Scientist: The target is the ferric uptake regulation protein from Comamonas.

Target sequence: MNDDHAPRKAAPALPAAHWFKRSRQVRIRPTPARLRVLEAIVQLGRSRVKCADISSHLAQSGAPLPAATIYCVAKEMAQAGLLMRDREDGGLTVYSLAAGV

Starting minibinder sequence: SEEELEALVEETIREFEKAMKLLRSALENGDPDAEELAEMIMADRAELRKIDRILRRAGNRRLVRRVARFQRRVRRFLRRAAQ

Backbone model:
């Protein structure tokens, strides 16, 4: 028997809805580019992604963003606490979703 | 529409300005990401050329001039960053 009153409000909704609520808490304006980068990281489904990985994912999905735009957005989101920033061997920057995103 | 074209131009300029500010900071701090960011900004100039063609086909001379002026600003910035 299907559940008519599934309590799904506590589970993570679509990344967009969660991001709009979180962005108000960290005082970062929710722009289309920021949403698209966040969604790409969620869809990649792993930690420690490079800007090139995000760029390739968006291009394959038919919604490319400029690479410099991706780079700036990822850094801003890390500064605001939405992403964790780290470095790989060789010095390149990688990103993961922060806890609670 | 004309409003959509203006929004596209303004958003594009804003994203370039943020990237150039980050490149300047990376250069000042000796950040190893600086060269990668500079190459990415140079590659993205193709998008400004695409927007220029769209604006010319639309006949929007004001926005054509605005984008042309901004392209020159980006070019000068990248030349200085290479020194």
């Amino acid at each position: 028997m299907n559940d008519d009153h599934a309590p799904r409000k506590a589970a993570p909704a679509l990344p967009a809805a969660h991001w709009f609520k979180r962005s108000r808490q960290v005082r970062i304006r929710p722009t289309p580019a920021r949403l698209r980068v966040l969604e790409a990281i969620v869809q990649l489904g792993r930690s420690r992604v490079k800007c090139a990985d995000i760029s390739s994912h968006l291009a394959q999905s038919g919604a490319p963003l400029p690479a410099a735009t991706i780079y700036c957005v990822a850094k801003e989101m890390a500064q605001a606490g939405l992403l964790m920033r780290d470095r790989e061997d060789g010095g390149l920057t990688v990103y993961s979703l922060a806890a609670g995103v | 529409s004309e409003e959509e074209l203006e929004a596209l131009v303004e958003e594009t300029i804003r994203e370039f300005e943020k990237a150039m500010k980050l490149l300047r900071s990376a250069l000042e701090n000796g950040d190893p990401d600086a060269e990668e960011l500079a190459e990415m900004i140079m590659a993205d100039r193709a998008e400004l050329r695409k927007i220029d063609r769209i604006l010319r086909r639309a006949g929007n001379r004001r926005l054509v001039r605005r984008v042309a002026r901004f392209q020159r600003r980006v070019r000068r910035f990248l030349r200085r960053a290479a020194q």

The structures and binding effects here, however plausible, are computed rather than measured.

Would you expect lysine in place of the binder's Leu37 to loosen its hold on the target?

Colleague: Yes, the predicted hold loosens. This mutation puts a charge where the second helix had a hydrophobic side chain. Neither the starting design nor the mutant docks convincingly, so contacts cannot explain the difference.

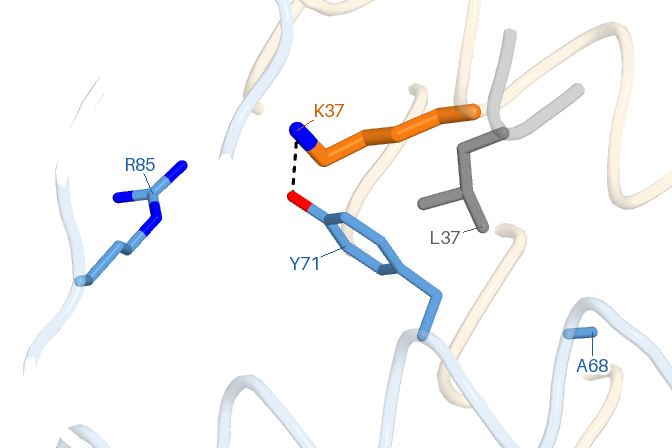
Lysine (orange) in place of binder Leu37 (gray), with target Ala68, Tyr71 and Arg85 in blue. In every panel, a dashed line is a polar contact in that particular model; some don't hold up in repeat predictions, and the text doesn't count them.

Scientist: True or false: alanine in place of that same Leu37 strengthens binding.

Colleague: False; predicted binding gets weaker, again with no reliable pose. Since both a small and a charged replacement fare worse, leucine's hydrophobic bulk may be useful here. The starting design remains the incumbent, the best so far.

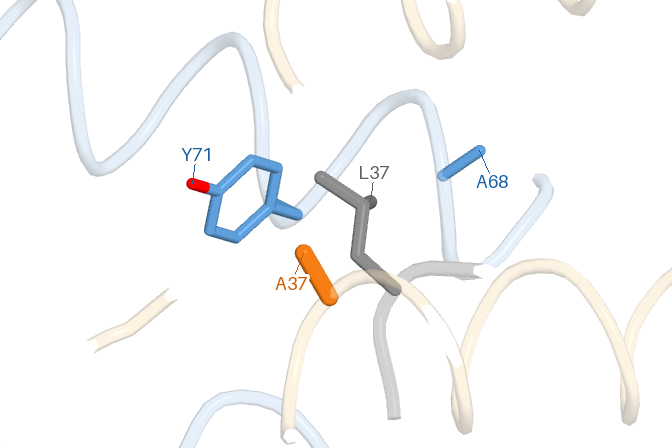
Alanine in place of binder Leu37, with target Ala68 and Tyr71.

Scientist: Classify the effect of aspartate in place of the binder's Glu15 on affinity: enhancing, neutral or detrimental?

Colleague: Strongly enhancing, by prediction, and this mutant becomes the incumbent. The binder now takes a well-defined pose, with Asp15 on its first helix resting against target Pro66. Aspartate keeps the negative charge but is one methylene shorter, which may let the helix sit closer to the proline ring.

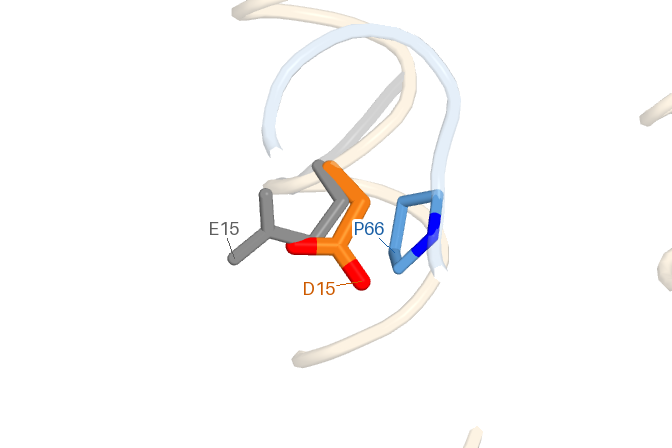
Aspartate in place of binder Glu15, with target Pro66 and the old binder overlaid on the new pose.

Scientist: Is arginine in place of the binder's Leu22 an improvement or a regression over the incumbent?

Colleague: A large regression in predicted binding. Leu22, on the first helix, lies against target Ala68. Arginine instead meets target Cys72 and forms a salt bridge with Glu76, and the binder shifts. Its Met40 and Asp44 gain contacts, but its Lys18 and Ala19 leave target Ala68, and its Pro32 leaves target Gly91. The salt bridge apparently cannot repay the lost nonpolar packing.

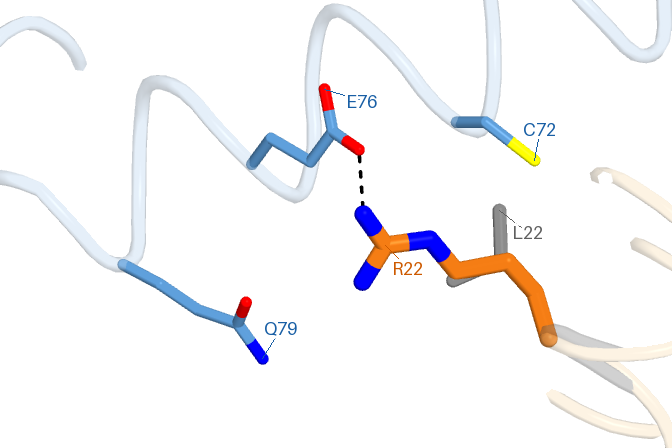
Arginine in place of binder Leu22, with target Cys72, Glu76 and Gln79 and the old binder overlaid on the new pose.

Scientist: Does glutamate in place of the binder's Asp44 weaken or strengthen the association?

Colleague: It weakens the modelled association greatly. Asp44, on the second helix, hydrogen-bonds to the backbone of target Ala67. Glutamate keeps that bond and adds packing against target Pro66 and Ala67, but binder Glu36 loses target Ala52 and binder Pro32 loses target Gly91. Accommodating the longer side chain may disturb the fit farther along the interface.

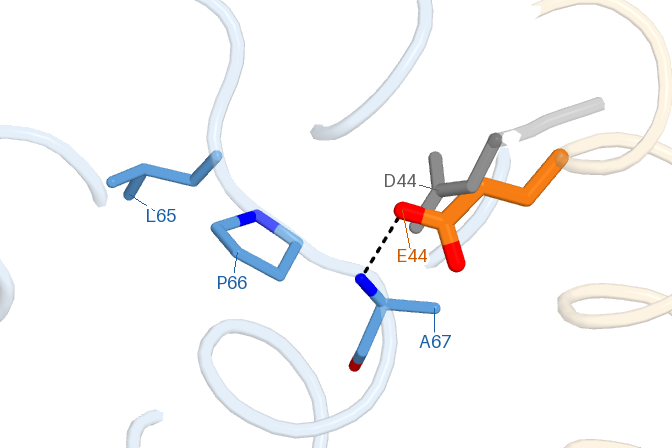
Glutamate in place of binder Asp44, with target Leu65, Pro66 and Ala67.

Scientist: Gain, loss or no change from valine in place of the binder's Lys18?

Colleague: A large predicted loss. Either residue touches target Ala68 from the first helix. Binder Asp31 gains a salt bridge to target Lys75, while binder Pro32 and Glu36 lose their packing against target Gly91 and Ala52, respectively. Valine, short and branched near the backbone, may fit less well than lysine's long, flexible chain.

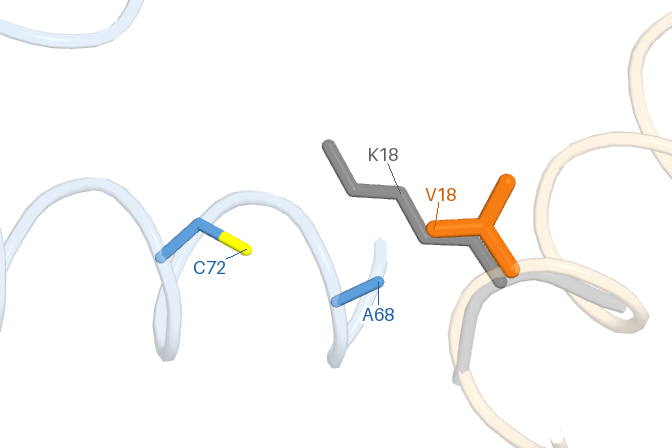
Valine in place of binder Lys18, with target Ala68 and Cys72.

Scientist: Would you expect glutamine in place of the binder's Glu11 to loosen its hold?

Colleague: No, it is predicted to tighten it, and the mutation is carried forward. Neither residue keeps a steady contact with the target from this first-helix position, so the interface offers no direct explanation. Removing a negative charge might ease repulsion from binder Asp15, one helical turn away.

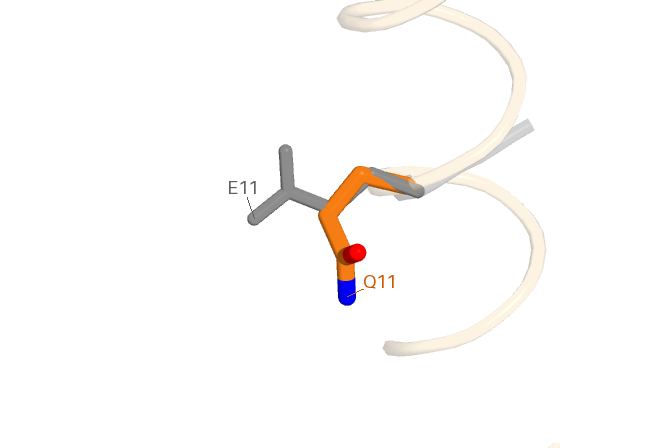
Glutamine in place of binder Glu11, with no target residue near enough to draw.

Scientist: True or false: glutamate in place of the binder's Asp31 strengthens binding.

Colleague: False; computed binding gets much weaker. Asp31 sits in the loop between the first two helices and only grazes target Tyr71 and Arg87. Glutamate forms a salt bridge with target Lys75, while binder Glu36 loses its packing against target Ala52. The exposed charge pair may be worth less than the close fit it disturbs.

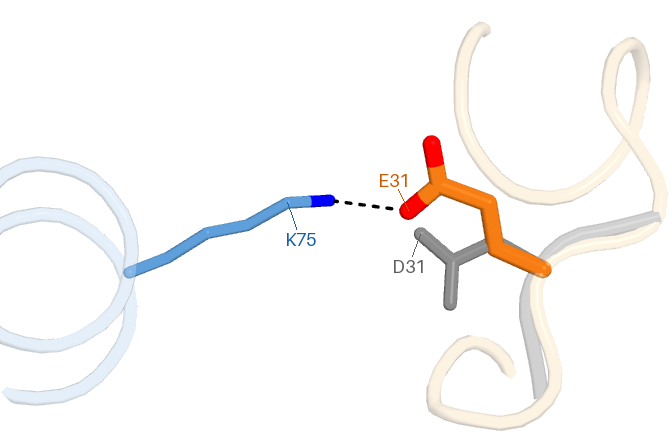
Glutamate in place of binder Asp31, with target Lys75 and the old binder overlaid on the new pose.

Scientist: How would you classify alanine in place of the binder's Met40: enhancing, neutral or detrimental?

Colleague: Highly detrimental to predicted affinity. From the second helix, Met40 reaches a largely nonpolar patch of target Cys51, Ala52, Ala67 and Ile70. Alanine touches only target Ala67 and Ala68, and the binder shifts, gaining salt bridges but losing first-helix contacts with target Pro66 and Ala68. A methyl group is probably too small to anchor the binder in this patch.

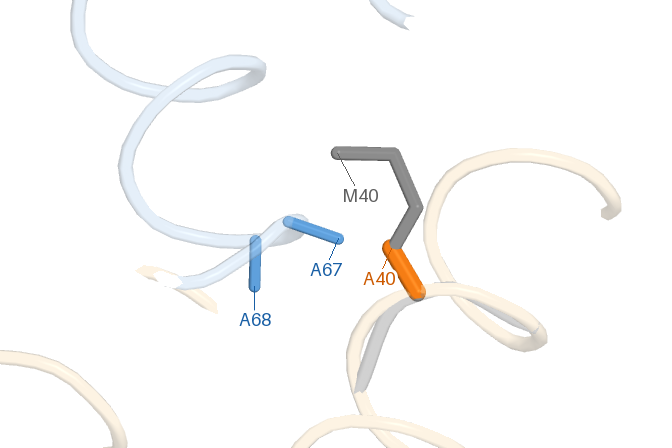
Alanine in place of binder Met40, with target Ala67 and Ala68 and the old binder overlaid on the new pose.

Scientist: Is methionine in place of the binder's Asp44 an improvement or a regression?

Colleague: Neither; predicted binding is about on par, and the incumbent stays. Methionine gives up the hydrogen bond to target Ala67 and finds no lasting partner. In a shifted pose, bonds to target Cys51 and Thr93 also go, but binder Leu22 meets target Tyr71, and binder Asp31 and Asp33 pair with target Lys75. These changes may roughly cancel.

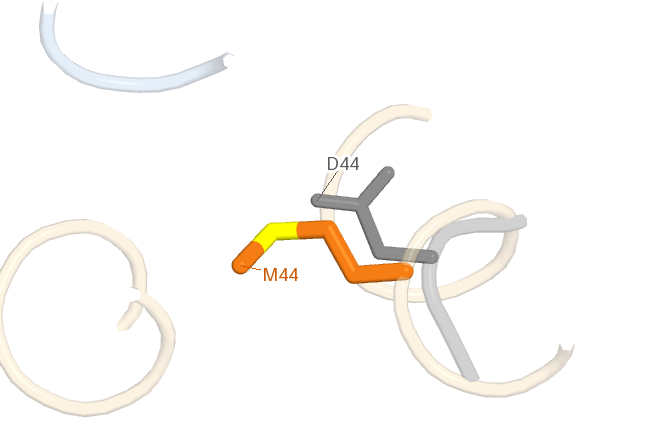
Methionine in place of binder Asp44, with the old binder overlaid on the new pose and no target residue near enough to draw.

Scientist: Do methionine in place of the binder's Asp15 and arginine in place of its Glu36 together weaken or strengthen the association?

Colleague: They weaken it sharply in the prediction, leaving no dependable pose. In the incumbent, Asp15 touches target Pro66, and Glu36 on the second helix hydrogen-bonds to the backbone of target Cys51 and Ala52. Arginine cannot accept hydrogen bonds as a carboxylate does, a plausible cause, though the two mutations' effects cannot be separated.

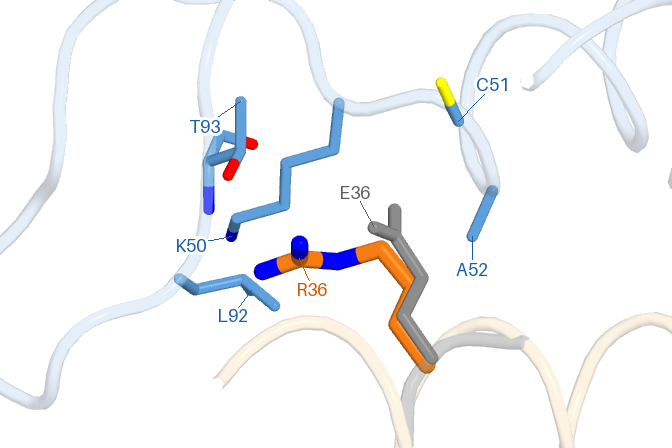
Arginine in place of binder Glu36, overlaid on the earlier design's pose, with target Lys50, Cys51, Ala52, Leu92 and Thr93.

Scientist: Gain, loss or no change from valine in place of the binder's Asp44?

Colleague: A heavy predicted loss, with no convincing docking. Valine's side chain cannot hydrogen-bond to target Ala67. Methionine also lost that bond and was tolerated, so perhaps valine's branching additionally strains the helix or prevents a compensating pose.

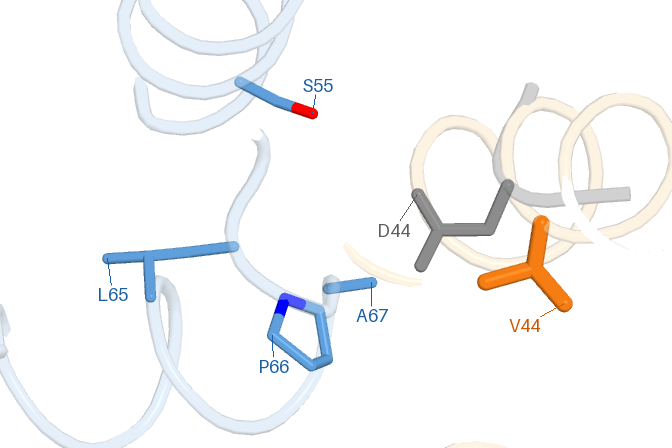
Valine in place of binder Asp44, overlaid on the earlier design's pose, with target Ser55, Leu65, Pro66 and Ala67.

Scientist: Would you expect tyrosine in place of the binder's Glu47 to loosen its hold?

Colleague: Yes, the modelled hold loosens a great deal. Glu47, on the second helix, rests against target Pro64, whereas tyrosine lies against target Pro66. Aromatic rings often pair well with proline, so this exchange does not readily explain so large a drop.

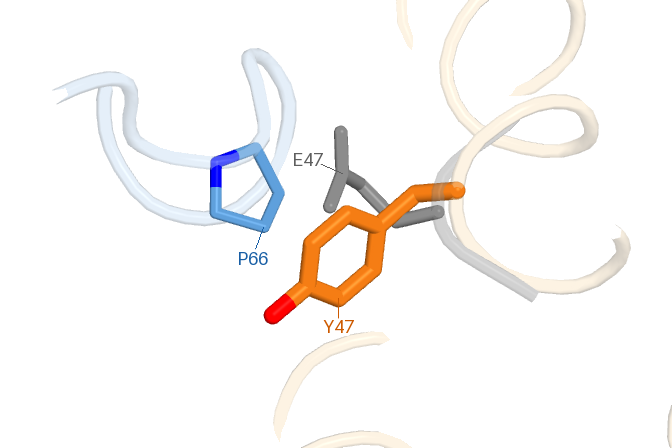
Tyrosine in place of binder Glu47, with target Pro66 and the old binder overlaid on the new pose.

Scientist: True or false: valine in place of the binder's Glu36, with asparagine in place of its Glu47, strengthens binding.

Colleague: False; expected binding is far weaker. Valine still touches target Cys51 but loses the packing against Ala52 and the backbone hydrogen bonds to both. The shorter asparagine no longer holds onto target Pro64. Either loss could contribute.

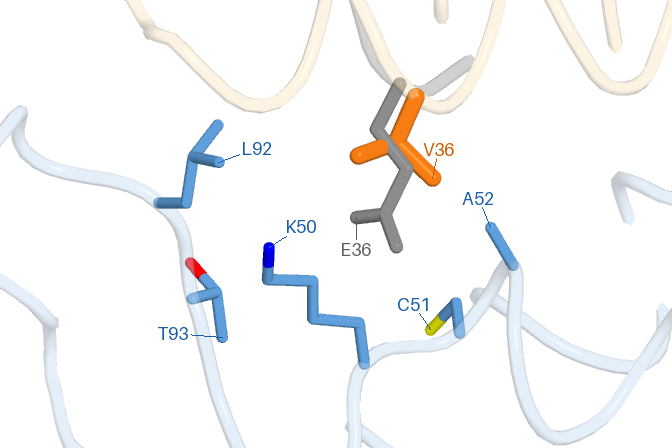
Valine in place of binder Glu36, with target Lys50, Cys51, Ala52, Leu92 and Thr93.

Scientist: Classify glutamate in place of the binder's Ser25, together with glycine in place of its Glu35: enhancing, neutral or detrimental?

Colleague: Enhancing, as predicted affinity goes, and both mutations join the incumbent. These positions, on the first and second helices respectively, have no steady target contact before or after. Binder Asp33, however, trades a hydrogen bond to target Tyr71 for one to the backbone of target Thr93. The pair may subtly reseat the start of the second helix, but neither can be credited alone.

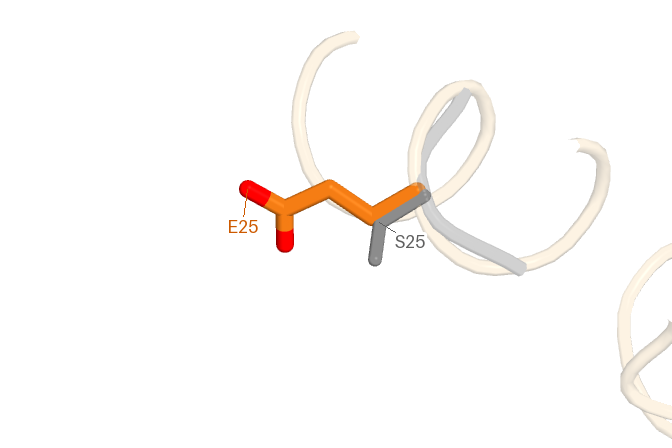
Glutamate in place of binder Ser25, with no target residue near enough to draw.

Scientist: Is the mutant with leucine in place of both Lys18 and Met40 of the binder an improvement or a regression?

Colleague: A severe regression in predicted binding, with no trustworthy pose. The incumbent's Lys18 touches target Ala68, and its Met40 spans target Cys51, Ala52, Ser55, Ala67 and Ile70. Leucine is hydrophobic but shorter than either and branched, so shape may be the problem at one site or both.

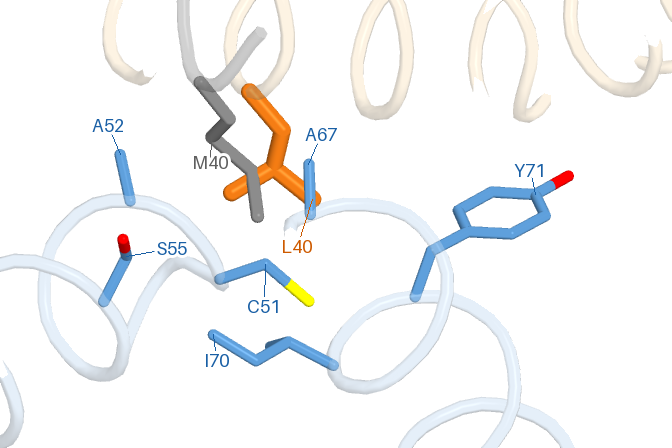
Leucine in place of binder Met40, overlaid on the earlier design's pose, with target Cys51, Ala52, Ser55, Ala67, Ile70 and Tyr71.

Scientist: Does histidine in place of the binder's Lys18 weaken or strengthen the association?

Colleague: It greatly weakens the computed association. Histidine still touches target Ala68, but binder Asp33 loses its bond to the backbone of target Thr93, and binder Met40 leaves target Ser55. As with valine here, the local contact survives while distant ones suffer, suggesting that lysine helps set how the binder sits.

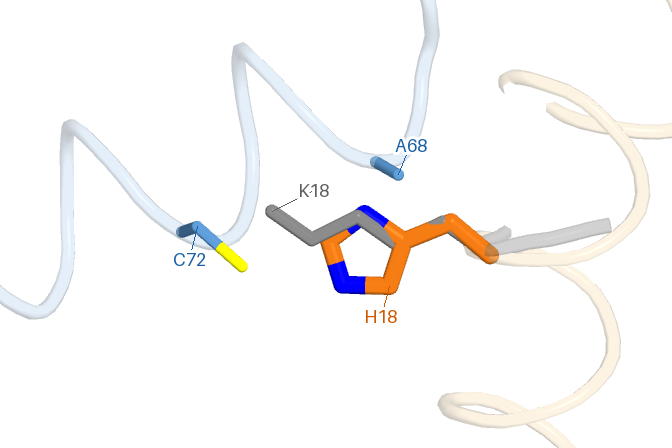
Histidine in place of binder Lys18, with target Ala68 and Cys72.

Scientist: Gain, loss or no change from valine in place of the binder's Met40?

Colleague: A large loss in predicted binding. Valine keeps target Cys51 and Ala67 but misses Ala52, Ser55 and Ile70. Binder Asp33 exchanges its bonds to target Thr93 for a salt bridge to target Lys75, and binder Pro32 leaves target Gly91, although binder Glu36 adds some packing. As with alanine, insufficient reach is the likely cause.

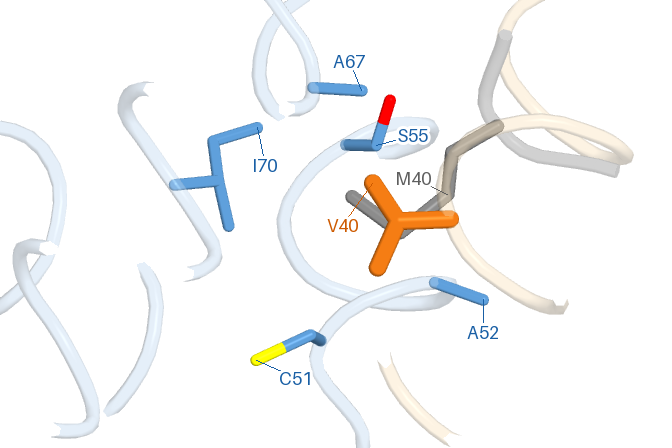
Valine in place of binder Met40, with target Cys51, Ala52, Ser55, Ala67 and Ile70.

Scientist: Which design comes out best overall?

Colleague: The one with glutamine in place of Glu11, aspartate in place of Glu15, glutamate in place of Ser25 and glycine in place of Glu35. It is predicted to bind far better than the start, with a confidently modelled interface.

Final sequence: SEEELEALVEQTIRDFEKAMKLLREALENGDPDAGELAEMIMADRAELRKIDRILRRAGNRRLVRRVARFQRRVRRFLRRAAQ

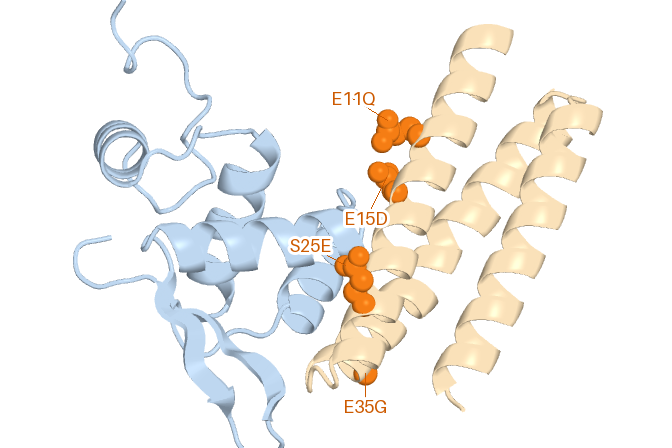
The final complex, with the target pale blue, the binder pale orange and the side chains that differ from the start as orange spheres.

Scientist: What does this target want from a binder?

Colleague: The predictions favor a long, flexible, nonpolar side chain at binder position 40, where methionine covers target Cys51, Ala52, Ser55, Ala67 and Ile70. Around it they favor carboxylates that bond to the target's backbone: binder Glu36 to Cys51 and Ala52, binder Asp44 to Ala67, and binder Asp33 to Thr93. Asp33, itself never mutated, also pairs with target Arg87.

On the binder's first helix, they favor a short Asp15 against target Pro66, with Lys18, Ala19 and Leu22 offering aliphatic surface to target Ala68. Away from direct contact, they favor binder Gln11 and the combination of Glu25 and Gly35.

They argue against shortening binder Met40, putting valine or histidine at 18, arginine at 22, lysine or alanine at 37, valine at 44 or tyrosine at 47. Length matters even at constant charge, since aspartate beats glutamate at binder positions 15, 31 and 44. New salt bridges to target Lys75 or Glu76 never accompany an improvement, so the predictions favor keeping close packing and backbone hydrogen bonds over reaching for those charges.